# Substitutions in a nanobody against a RiboL-PSP-HEPN domain protein

The target was a RiboL-PSP-HEPN domain-containing protein from Betaproteobacteria.

Target sequence: MASSAFKEFRYNILDAKRLHQAHRTVSAGTPGKKGLGHLTRSGVVMLCAAWERYNESVIVEAADYLAQETRDPNNLPLAVRKHLSSIAKKHIHDLKPMELAGDGWRTLYIAQAIDETSSLNTPKSEKLTVLYDRLTGLANVSAFWTIGAKPVDDFVSARGDIAHNGRKAPYVTADTLLGYIDMIEKVAAEHDNKFCDYLKATSGSTYQPWRRTA

Starting nanobody, numbered sequentially along the chain: DVQLVESGGGLVQPGGSLRLSCAASGRVFFISSMGWFRQAPGKEREFVVAINYEGRTKDAVSLEGRFTISRDNAKNTVYLQINSLRPEDTAVYYCASGRFRFERGLEYEEEYDYWGQGTLVTVSS

In silico complex, binder last:
């Protein structure tokens, strides 16, 4: 079965797929027709939103798993421990350090994962790695992606161009949009499986966070 | 592991109301969805109502809003309020828990990892 985040991702990419199909349908009887770039640009925007939400959601799902499977906070990944300690120190004059007592660290950890992922706005490999490292201990997220970071980062840049320039952004062909959809879907599936393995190994638990997809 | 224990079932007259409880213990998820399903004699188990982590709910349209879910996170307990009971509501009611955040998928049994043993509700005419 996949992560809950990946199952939702597969639903969310349908908007991009439908925009691609609409472009093909409208253009089929009128070769060379211009003025359809709004369909493909919208497809890029929707696809990037789905990719962003997937990363936000799978990090939160991972934090919940690690919080559940870790008995002692000293067994959390070092980057996570440093991050939670840093948050506690910021509240020198209140009871924040006391919130870590007993099981309180689990509540703090989950709340931080939700809060910090909600501000993700440019899901390139570098920004993702910062978030994955401090919230899950995964230091190099693009190592999971057979195609590497550059094709994903270029796709997110294309979304950024559309956000800044609107219809003046570089033209997105229907074939280019389809290529982005296929690439992101494959990257997300690969990531979901490898992240599952990472989390199991990291927790030392006999339980996986979710089942891998074939 | 999460253990789910339902209570509050029993015999009730048509038109009456009943409140079921489901207490969760053990390795309770911090981010979870909780649902109620039921199985009438000779029928397959069916979705009744569910609530996600954020408090959003989904209910079976065929039940016409007579079933309301709520949760008390401090007690790790969810409740099912059943109003305007009908003889066809006679069933074993099951509580279920799954690790997911989203509203879509709340109605599917396969999304839930842990199940209670059920509590019987009998609506006699």
């Amino acid at each position: 079965m996949a992560s809950s985040a990946f199952k939702e991702f597969r639903y969310n990419i349908l908007d991009a797929k439908r925009l691609h199909q609409a472009h093909r349908t409208v253009s089929a009887g009128t070769p060379g027709k211009k003025g359809l770039g709004h369909l493909t640009r919208s497809g890029v925007v929707m696809l990037c939103a789905a990719w962003e939400r997937y990363n936000e959601s799978v990090i939160v799902e991972a934090a919940d798993y690690l919080a559940q499977e870790t008995r002692d906070p000293n067994n959390l990944p070092l980057a996570v421990r440093k991050h939670l300690s840093s948050i506690a120190k910021k509240h020198i004059h209140d009871l924040k350090p006391m919130e870590l007592a007993g099981d309180g660290w689990r509540t703090l950890y989950i709340a931080q994962a939700i809060d910090e992922t909600s501000s993700l706005n440019t899901p390139k490999s570098e920004k993702l790695t910062v978030l994955y490292d401090r919230l899950t201990g995964l230091a190099n997220v693009s190592a999971f992606w057979t195609i590497g970071a550059k094709p994903v980062d270029d796709f997110v840049s294309a979304r950024g161009d559309i956000a800044h320039n609107g219809r003046k952004a570089p033209y997105v062909t229907a074939d280019t949009l389809l290529g982005y959809i296929d690439m992101i879907e494959k990257v997300a599936a690969e990531h979901d499986n490898k992240f599952c393995d990472y989390l199991k190994a990291t927790s030392g638990s006999t339980y996986q966070p979710w089942r891998r997809t074939a | 592991d999460v253990q789910l224990v339902e209570s509050g079932g029993g015999l009730v007259q048509p038109g009456g109301s009943l409140r079921l409880s489901c207490a969760a213990s053990g390795r309770v998820f911090f981010i979870s969805s909780m649902g109620w399903f039921r199985q009438a004699p000779g029928k397959e188990r069916e979705f009744v109502v569910a609530i996600n982590y954020e408090g959003r709910t989904k209910d079976a349209v065929s039940l016409e809003g007579r079933f309301t879910i709520s949760r008390d996170n401090a007690k790790n307990t969810v409740y099912l309020q059943i109003n305007s009971l009908r003889p066809e509501d006679t069933a074993v009611y099951y509580c279920a828990s799954g690790r997911f955040r989203f509203e879509r998928g709340l109605e599917y049994e396969e999304e839930y990892d842990y199940w209670g043993q059920g509590t019987l509700v009998t609506v006699s005419s």

All structures and effects on binding here were computed rather than measured, each verdict resting on a structure prediction model's assessment of the interface.

Step 1. Changing R to V at position 101, in CDR3, ranked far higher than the starting design. The arginine had only grazed target S4, and the valine found no lasting partner, so its own contacts did not explain the gain. Removing a long, charged side chain may have let the loop settle differently: binder F100 gained packing against target D64, although some packing was lost elsewhere. This variant became the parent.

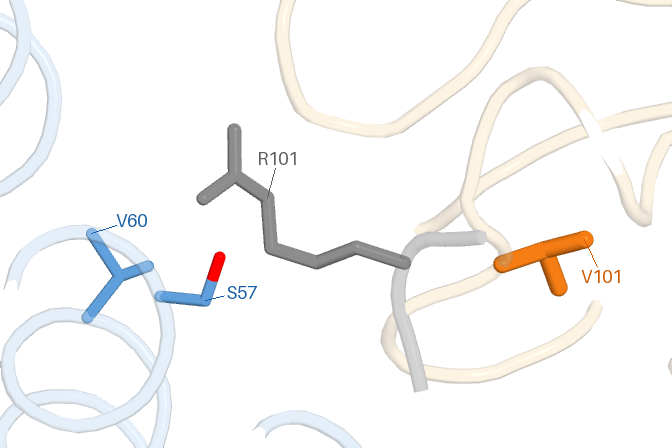
R to V at position 101 near target S57 and V60, with the old side chain gray, the new one orange and target residues blue. Throughout, dashed lines are the polar contacts of just the one model drawn; some don't hold up in repeat predictions, and the text doesn't count them.

Step 2. S to F at position 32, Y to F at 53, E to T at 54 and G to P at 105 were strongly disfavored by the calculation. In the parent, Y53 had rested on target V60 and E54 had paired with target R53, while S32 and G105 had no stable contacts. Threonine could not keep that salt bridge, but the variant had no reliable placement and the cause remained unresolved. The parent was kept.

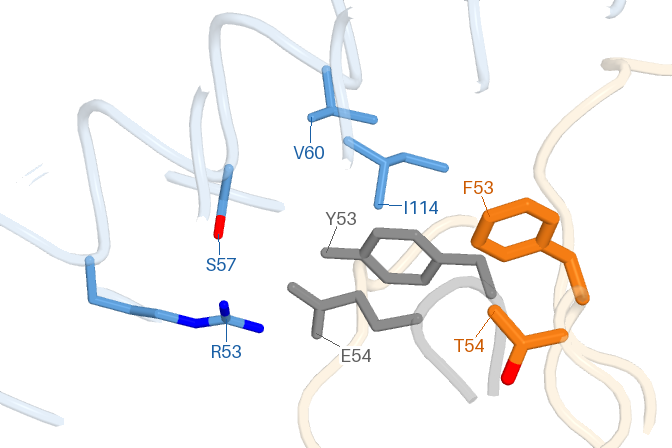
Y to F at position 53 and E to T at 54, with target R53, S57, V60 and I114.

Step 3. With I to W at position 31, E to D at 54, R to H at 99 and F to I at 100, computed binding fell sharply. Binder I31 had lain against target I110 and I114, and binder F100 across target S4, V60, E61 and D64. The parent's salt bridges from E54 to target R53 and from R99 to target D64 may have suffered from the shorter side chains, but the modelled complex was too uncertain to tell. The set was discarded.

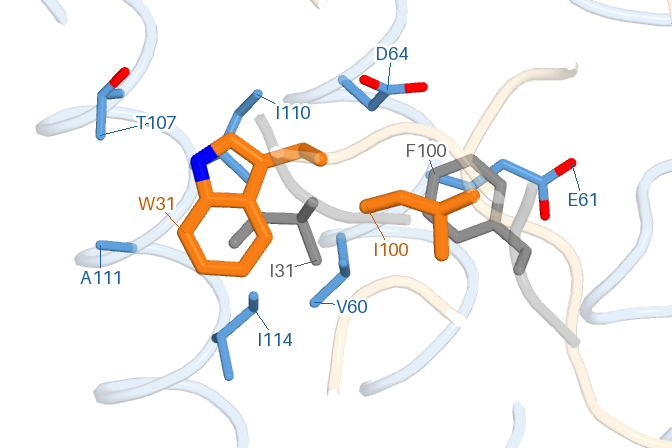
I to W at position 31 and F to I at 100, with target V60, E61, D64, I110 and I114.

Step 4. Substituting V to F at position 28, in CDR1, left the ranking essentially unchanged. Neither side chain engaged the target consistently in this background. Binder F30 picked up packing on target I110 without evident benefit, and the parent retained its valine.

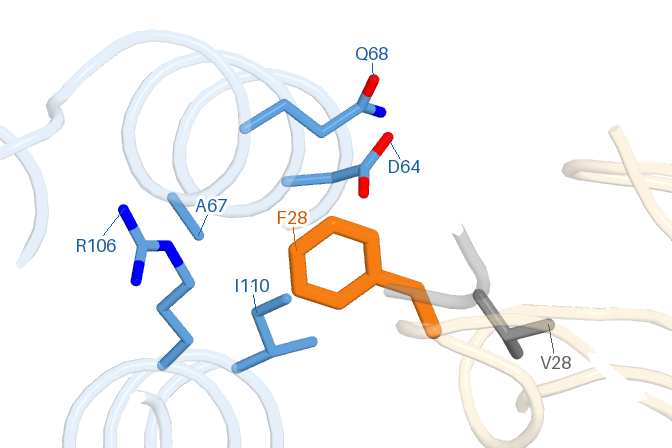
V to F at position 28, with target D64, A67, Q68, R106 and I110.

Step 5. The combination of R to S at position 27, F to I at 30, I to L at 31 and R to Q at 104 ranked far worse. Binder R27 had merely brushed target Q68, but F30 and I31 of the same loop had covered target R106, T107, I110 and I114. Binder R104 had paired with target E8 and leaned on target Y11. Reshaping one patch while removing a charge from the other may have been too much, though no dependable pose emerged. The set was dropped.

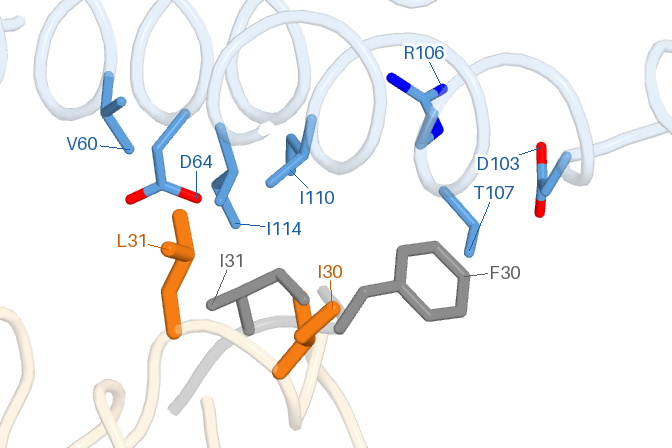
I to L at position 31 and F to I at 30, with target R106, T107, I110 and I114.

Step 6. F to S at position 29, F to T at 100, F to W at 102 and E to R at 107 ranked lower than the parent. The nanobody shifted, its S29 hydrogen bonding to target D64 and its T100 to target S4, where both phenylalanines had previously supplied packing. Binder W102 lay against target K7, E8 and Y11, while binder R107 stayed free. Binder R104 lost its salt bridge to target E8, perhaps displaced by the larger ring. None of this was carried forward.

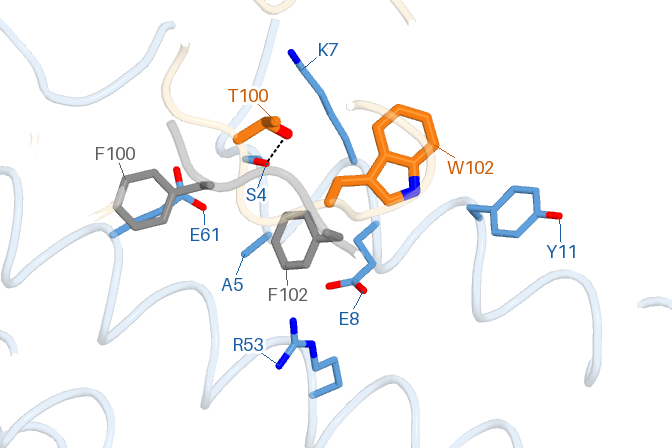
F to W at position 102 and F to T at 100, with target S4, K7, E8 and Y11.

Step 7. F to Y at position 29, Y to N at 53, F to K at 100 and F to Y at 102 were predicted to destabilize the complex severely. All four aromatics had packed against the target, including binder F29 on target Q68 and R106, and binder F102 on target S4, E8 and S57. Each replacement was more polar, and polar groups can be costly to bury. With no credible pose that remained a guess, and the parent stood.

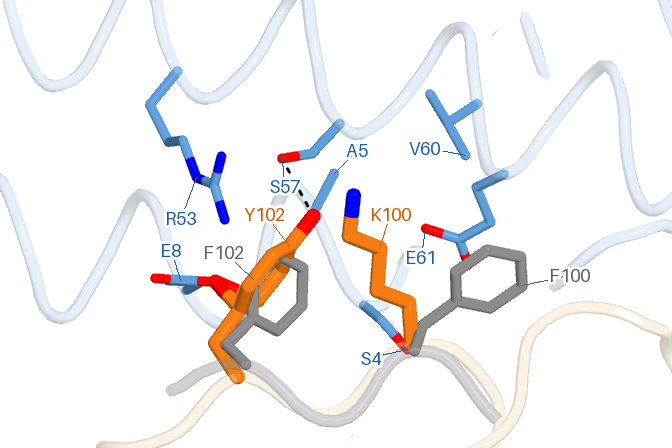
F to Y at position 102 and F to K at 100, with target S4, E8, S57, V60 and E61.

Step 8. With V to F at position 28, S to L at 32, M to A at 34 and E to R at 54, computed binding rose sharply. Binder F28 now packed against target D103 and R106 and made a backbone hydrogen bond to target Q68. Position 54 gave up its salt bridge with target R53, and the longer arginine donated hydrogen bonds to target T117 and the backbone of target E56 and I114. Binder L32 only skimmed target D64 and I110, and binder A34 had no regular contact. Since F28 alone had been neutral in step 4, its engagement probably depended on the other substitutions. All four entered the parent.

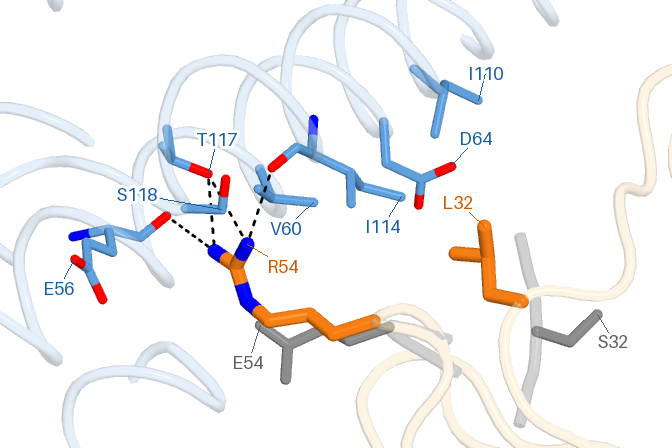
E to R at position 54 and S to L at 32, with target E56, D64, I110, I114 and T117.

Step 9. F to Y at position 30, L to Y at 32, Y to V at 53 and F to V at 100 ranked far below the new parent. Binder F30 had sat against target Q68, R106 and I110, and binder Y53 had spanned target V60 and I114. Valine may have been too short to cover that hydrophobic pair, or tyrosine too bulky at 32. The variant could not be placed with confidence and was set aside.

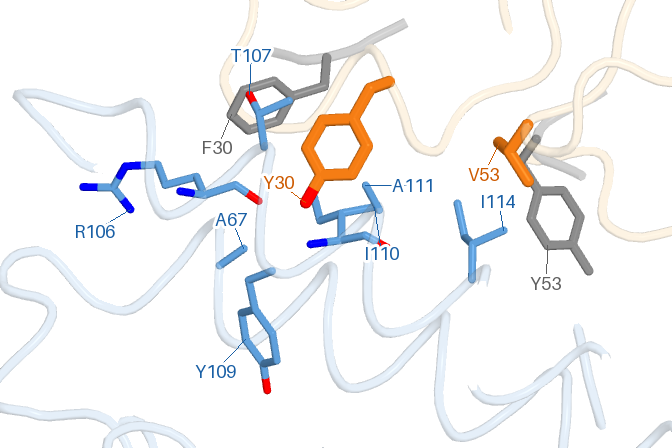
F to Y at position 30 and Y to V at 53, overlaid on the parent's pose, with target R106, I110 and I114.

Step 10. A single substitution, Y to P at position 108, was heavily disfavored by the calculation. This CDR3 tyrosine had made no persistent target contact, yet the variant lacked a well-defined binding mode. Interface contacts offered no explanation. Proline may have distorted the backbone, or the ring may have supported the loop from within. The parent kept Y108.

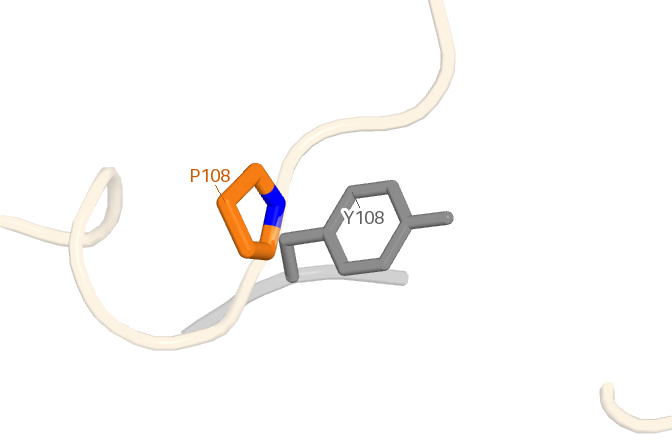
Y to P at position 108, overlaid on the parent's pose, with no target residue near enough to draw.

Step 11. Y to L at position 53, R to E at 99, F to W at 102 and R to K at 104 sent computed binding far down. Binder R99 had paired with target D64, so glutamate plausibly turned attraction into repulsion. Lysine kept the charge at 104 but lacked arginine's flat guanidinium, which suits a site like that formed by target E8 and Y11. No trustworthy pose was available to test either idea, and the parent was unchanged.

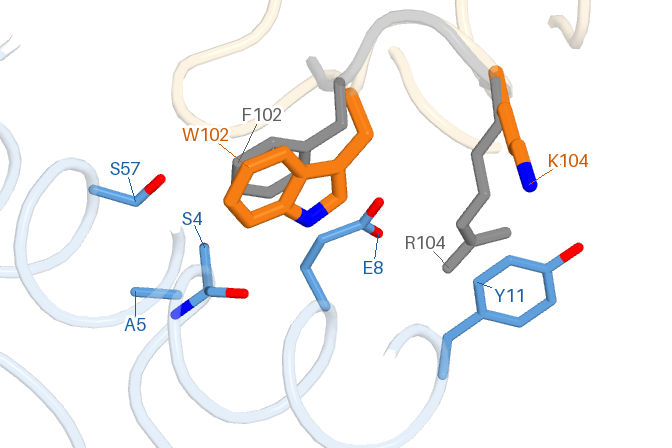
F to W at position 102 and R to K at 104, overlaid on the parent's pose, with target S4, E8, Y11 and S57.

Step 12. R to S at position 99, F to T at 100, E to P at 109 and E to D at 111 were favored by the calculation. Binder S99 replaced the salt bridge to target D64 with a hydrogen bond, and binder T100 traded broad packing for a hydrogen bond to target S4. Positions 109 and 111 still had no steady contacts. The pose shifted, bringing binder F28 onto target T107 and I110, and binder V101 now covered much of F100's former site. The smaller side chains may have permitted this reseating, though T100 had also belonged to the disfavored set in step 6. This became the parent.

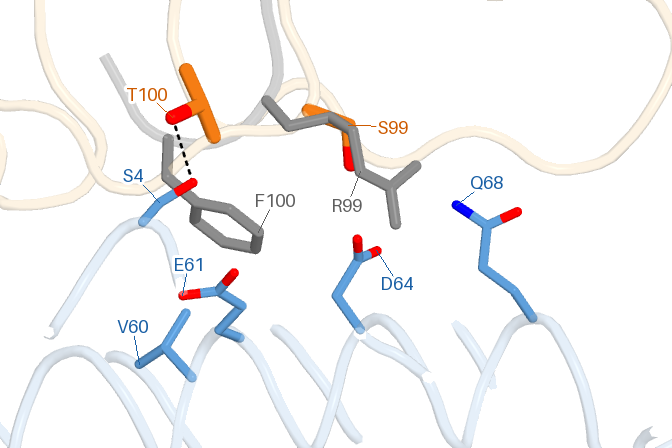
F to T at position 100 and R to S at 99, with target S4, V60, E61 and D64.

Step 13. Together, F to N at position 28, L to Y at 32, V to Q at 101 and F to R at 102 ranked much worse. In the parent, F28 had nestled among target Q68, D103, R106, T107 and I110, V101 against target S4, A5, S57, V60 and E61, and F102 against target S4, K7 and E8. Making all three polar probably sacrificed nonpolar packing, although the variant's position was too uncertain to confirm it. It was not retained.

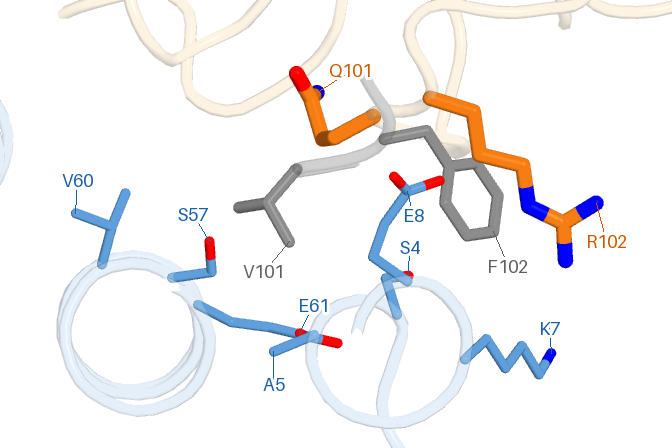
V to Q at position 101 and F to R at 102, overlaid on the parent's pose, with target S4, K7, E8, S57 and V60.

Step 14. R to Y at position 104 was predicted to destabilize the complex. The arginine had formed a salt bridge with target E8 while lying against target Y11, whereas the tyrosine made only glancing contact with E8. New backbone hydrogen bonds from binder V101 and E103, to target S4 and E8 respectively, did not compensate. This lone substitution suggested that the site rewarded positive charge and reach, and R104 stayed.

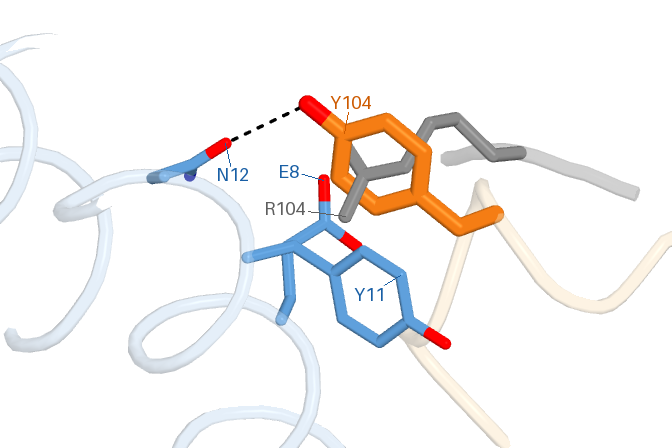
R to Y at position 104, with target E8, Y11 and N12.

Step 15. After F to K at position 102, computed binding went down. The lysine still packed against target E8 but formed no salt bridge, and the ring's contacts with target S4 and K7 disappeared. Binder S99 also lost its hydrogen bond to target D64. The phenyl ring apparently served this helix surface better than a complementary charge, so F102 remained.

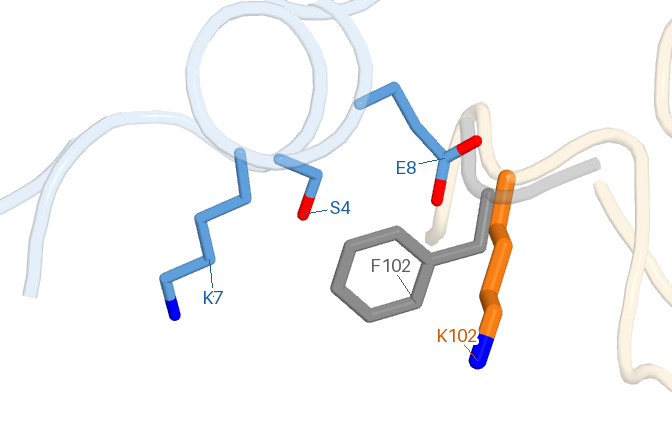
F to K at position 102, with target S4, K7 and E8.

Step 16. F to L at position 28, S to A at 99, T to S at 100 and V to P at 101 ranked far lower. In a shifted pose, binder L28 scarcely reached target Q68 and binder P101 held none of the valine's packing. The hydrogen bonds from positions 99 and 100 to target D64 and S4 were gone, and binder Y53 let go of target S57. The losses were too widespread to blame on one substitution, and the parent was kept.

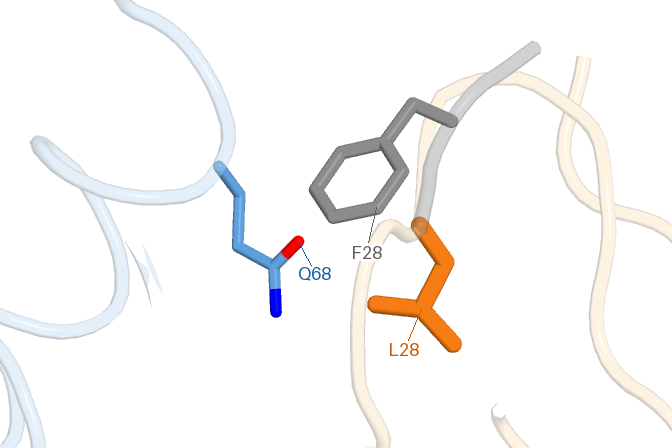
F to L at position 28 near target Q68, with the parent overlaid on the new pose.

Step 17. F to W at position 28, R to Q at 54, V to Y at 101 and E to V at 103 lowered computed binding greatly. Binder W28 kept the ring's packing site and hydrogen bonded to target T107, so the damage may have lain elsewhere. The salt bridges from binder R54 to target E56 and from binder E103 to target R53 both vanished. Binder Y101 touched only target S4 and S57, perhaps being too large for the valine's seat. None of the four was adopted.

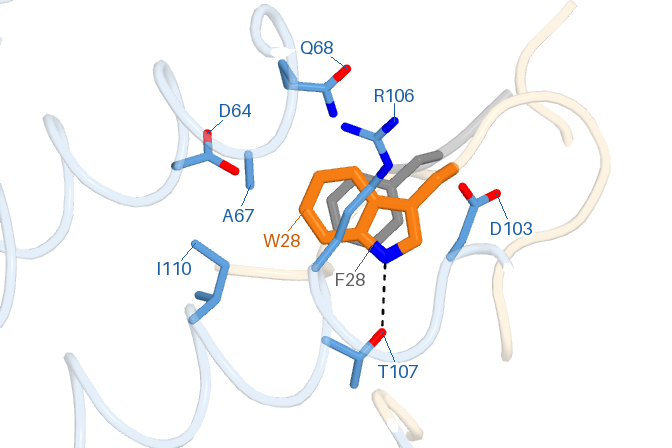
F to W at position 28, with target A67, Q68, D103, R106, T107 and I110.

The best design was therefore the parent made in step 12, which ranked far above the start and had a confidently predicted interface. It carried F28, L32, A34, R54, S99, T100, V101, P109 and D111.

Final sequence: DVQLVESGGGLVQPGGSLRLSCAASGRFFFILSAGWFRQAPGKEREFVVAINYRGRTKDAVSLEGRFTISRDNAKNTVYLQINSLRPEDTAVYYCASGSTVFERGLEYPEDYDYWGQGTLVTVSS

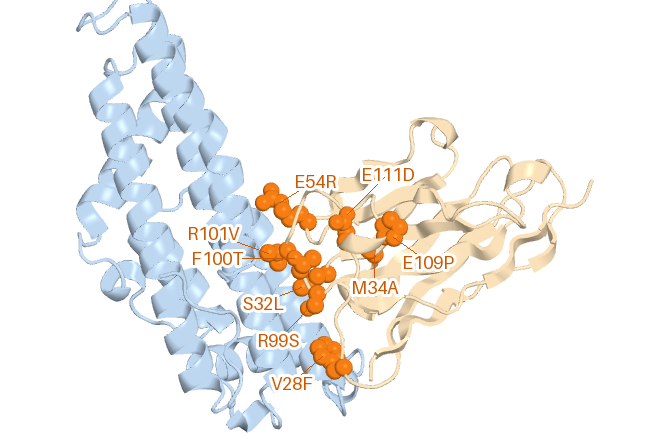
The whole final complex, with the target pale blue, the nanobody pale orange and side chains that differ from the start as orange spheres.

Overall, the predictions favored nonpolar packing across the target's helices, supported by specific polar pairs. In CDR1 that meant aromatic rings at 28 and 30 over the target surface around R106, T107, I110 and I114. In CDR2, tyrosine at 53 met target S57 and V60, and arginine at 54 paired with target E56. In CDR3, the preferred arrangement had small hydroxyl side chains at 99 and 100 for target D64 and S4, a compact hydrophobe at 101, phenylalanine at 102, an acid at 103 for target R53, and arginine at 104 for target E8 and Y11. Single substitutions supported the choices at 101, 102 and 104, while the others rested on grouped changes and modelled contacts.

The calculations argued against arginine at binder position 101, lysine at 102, tyrosine at 104 and proline at 108, even though the last lay outside the interface. They also disfavored sets that made several packing residues polar or removed both salt bridges to target R53 and E56.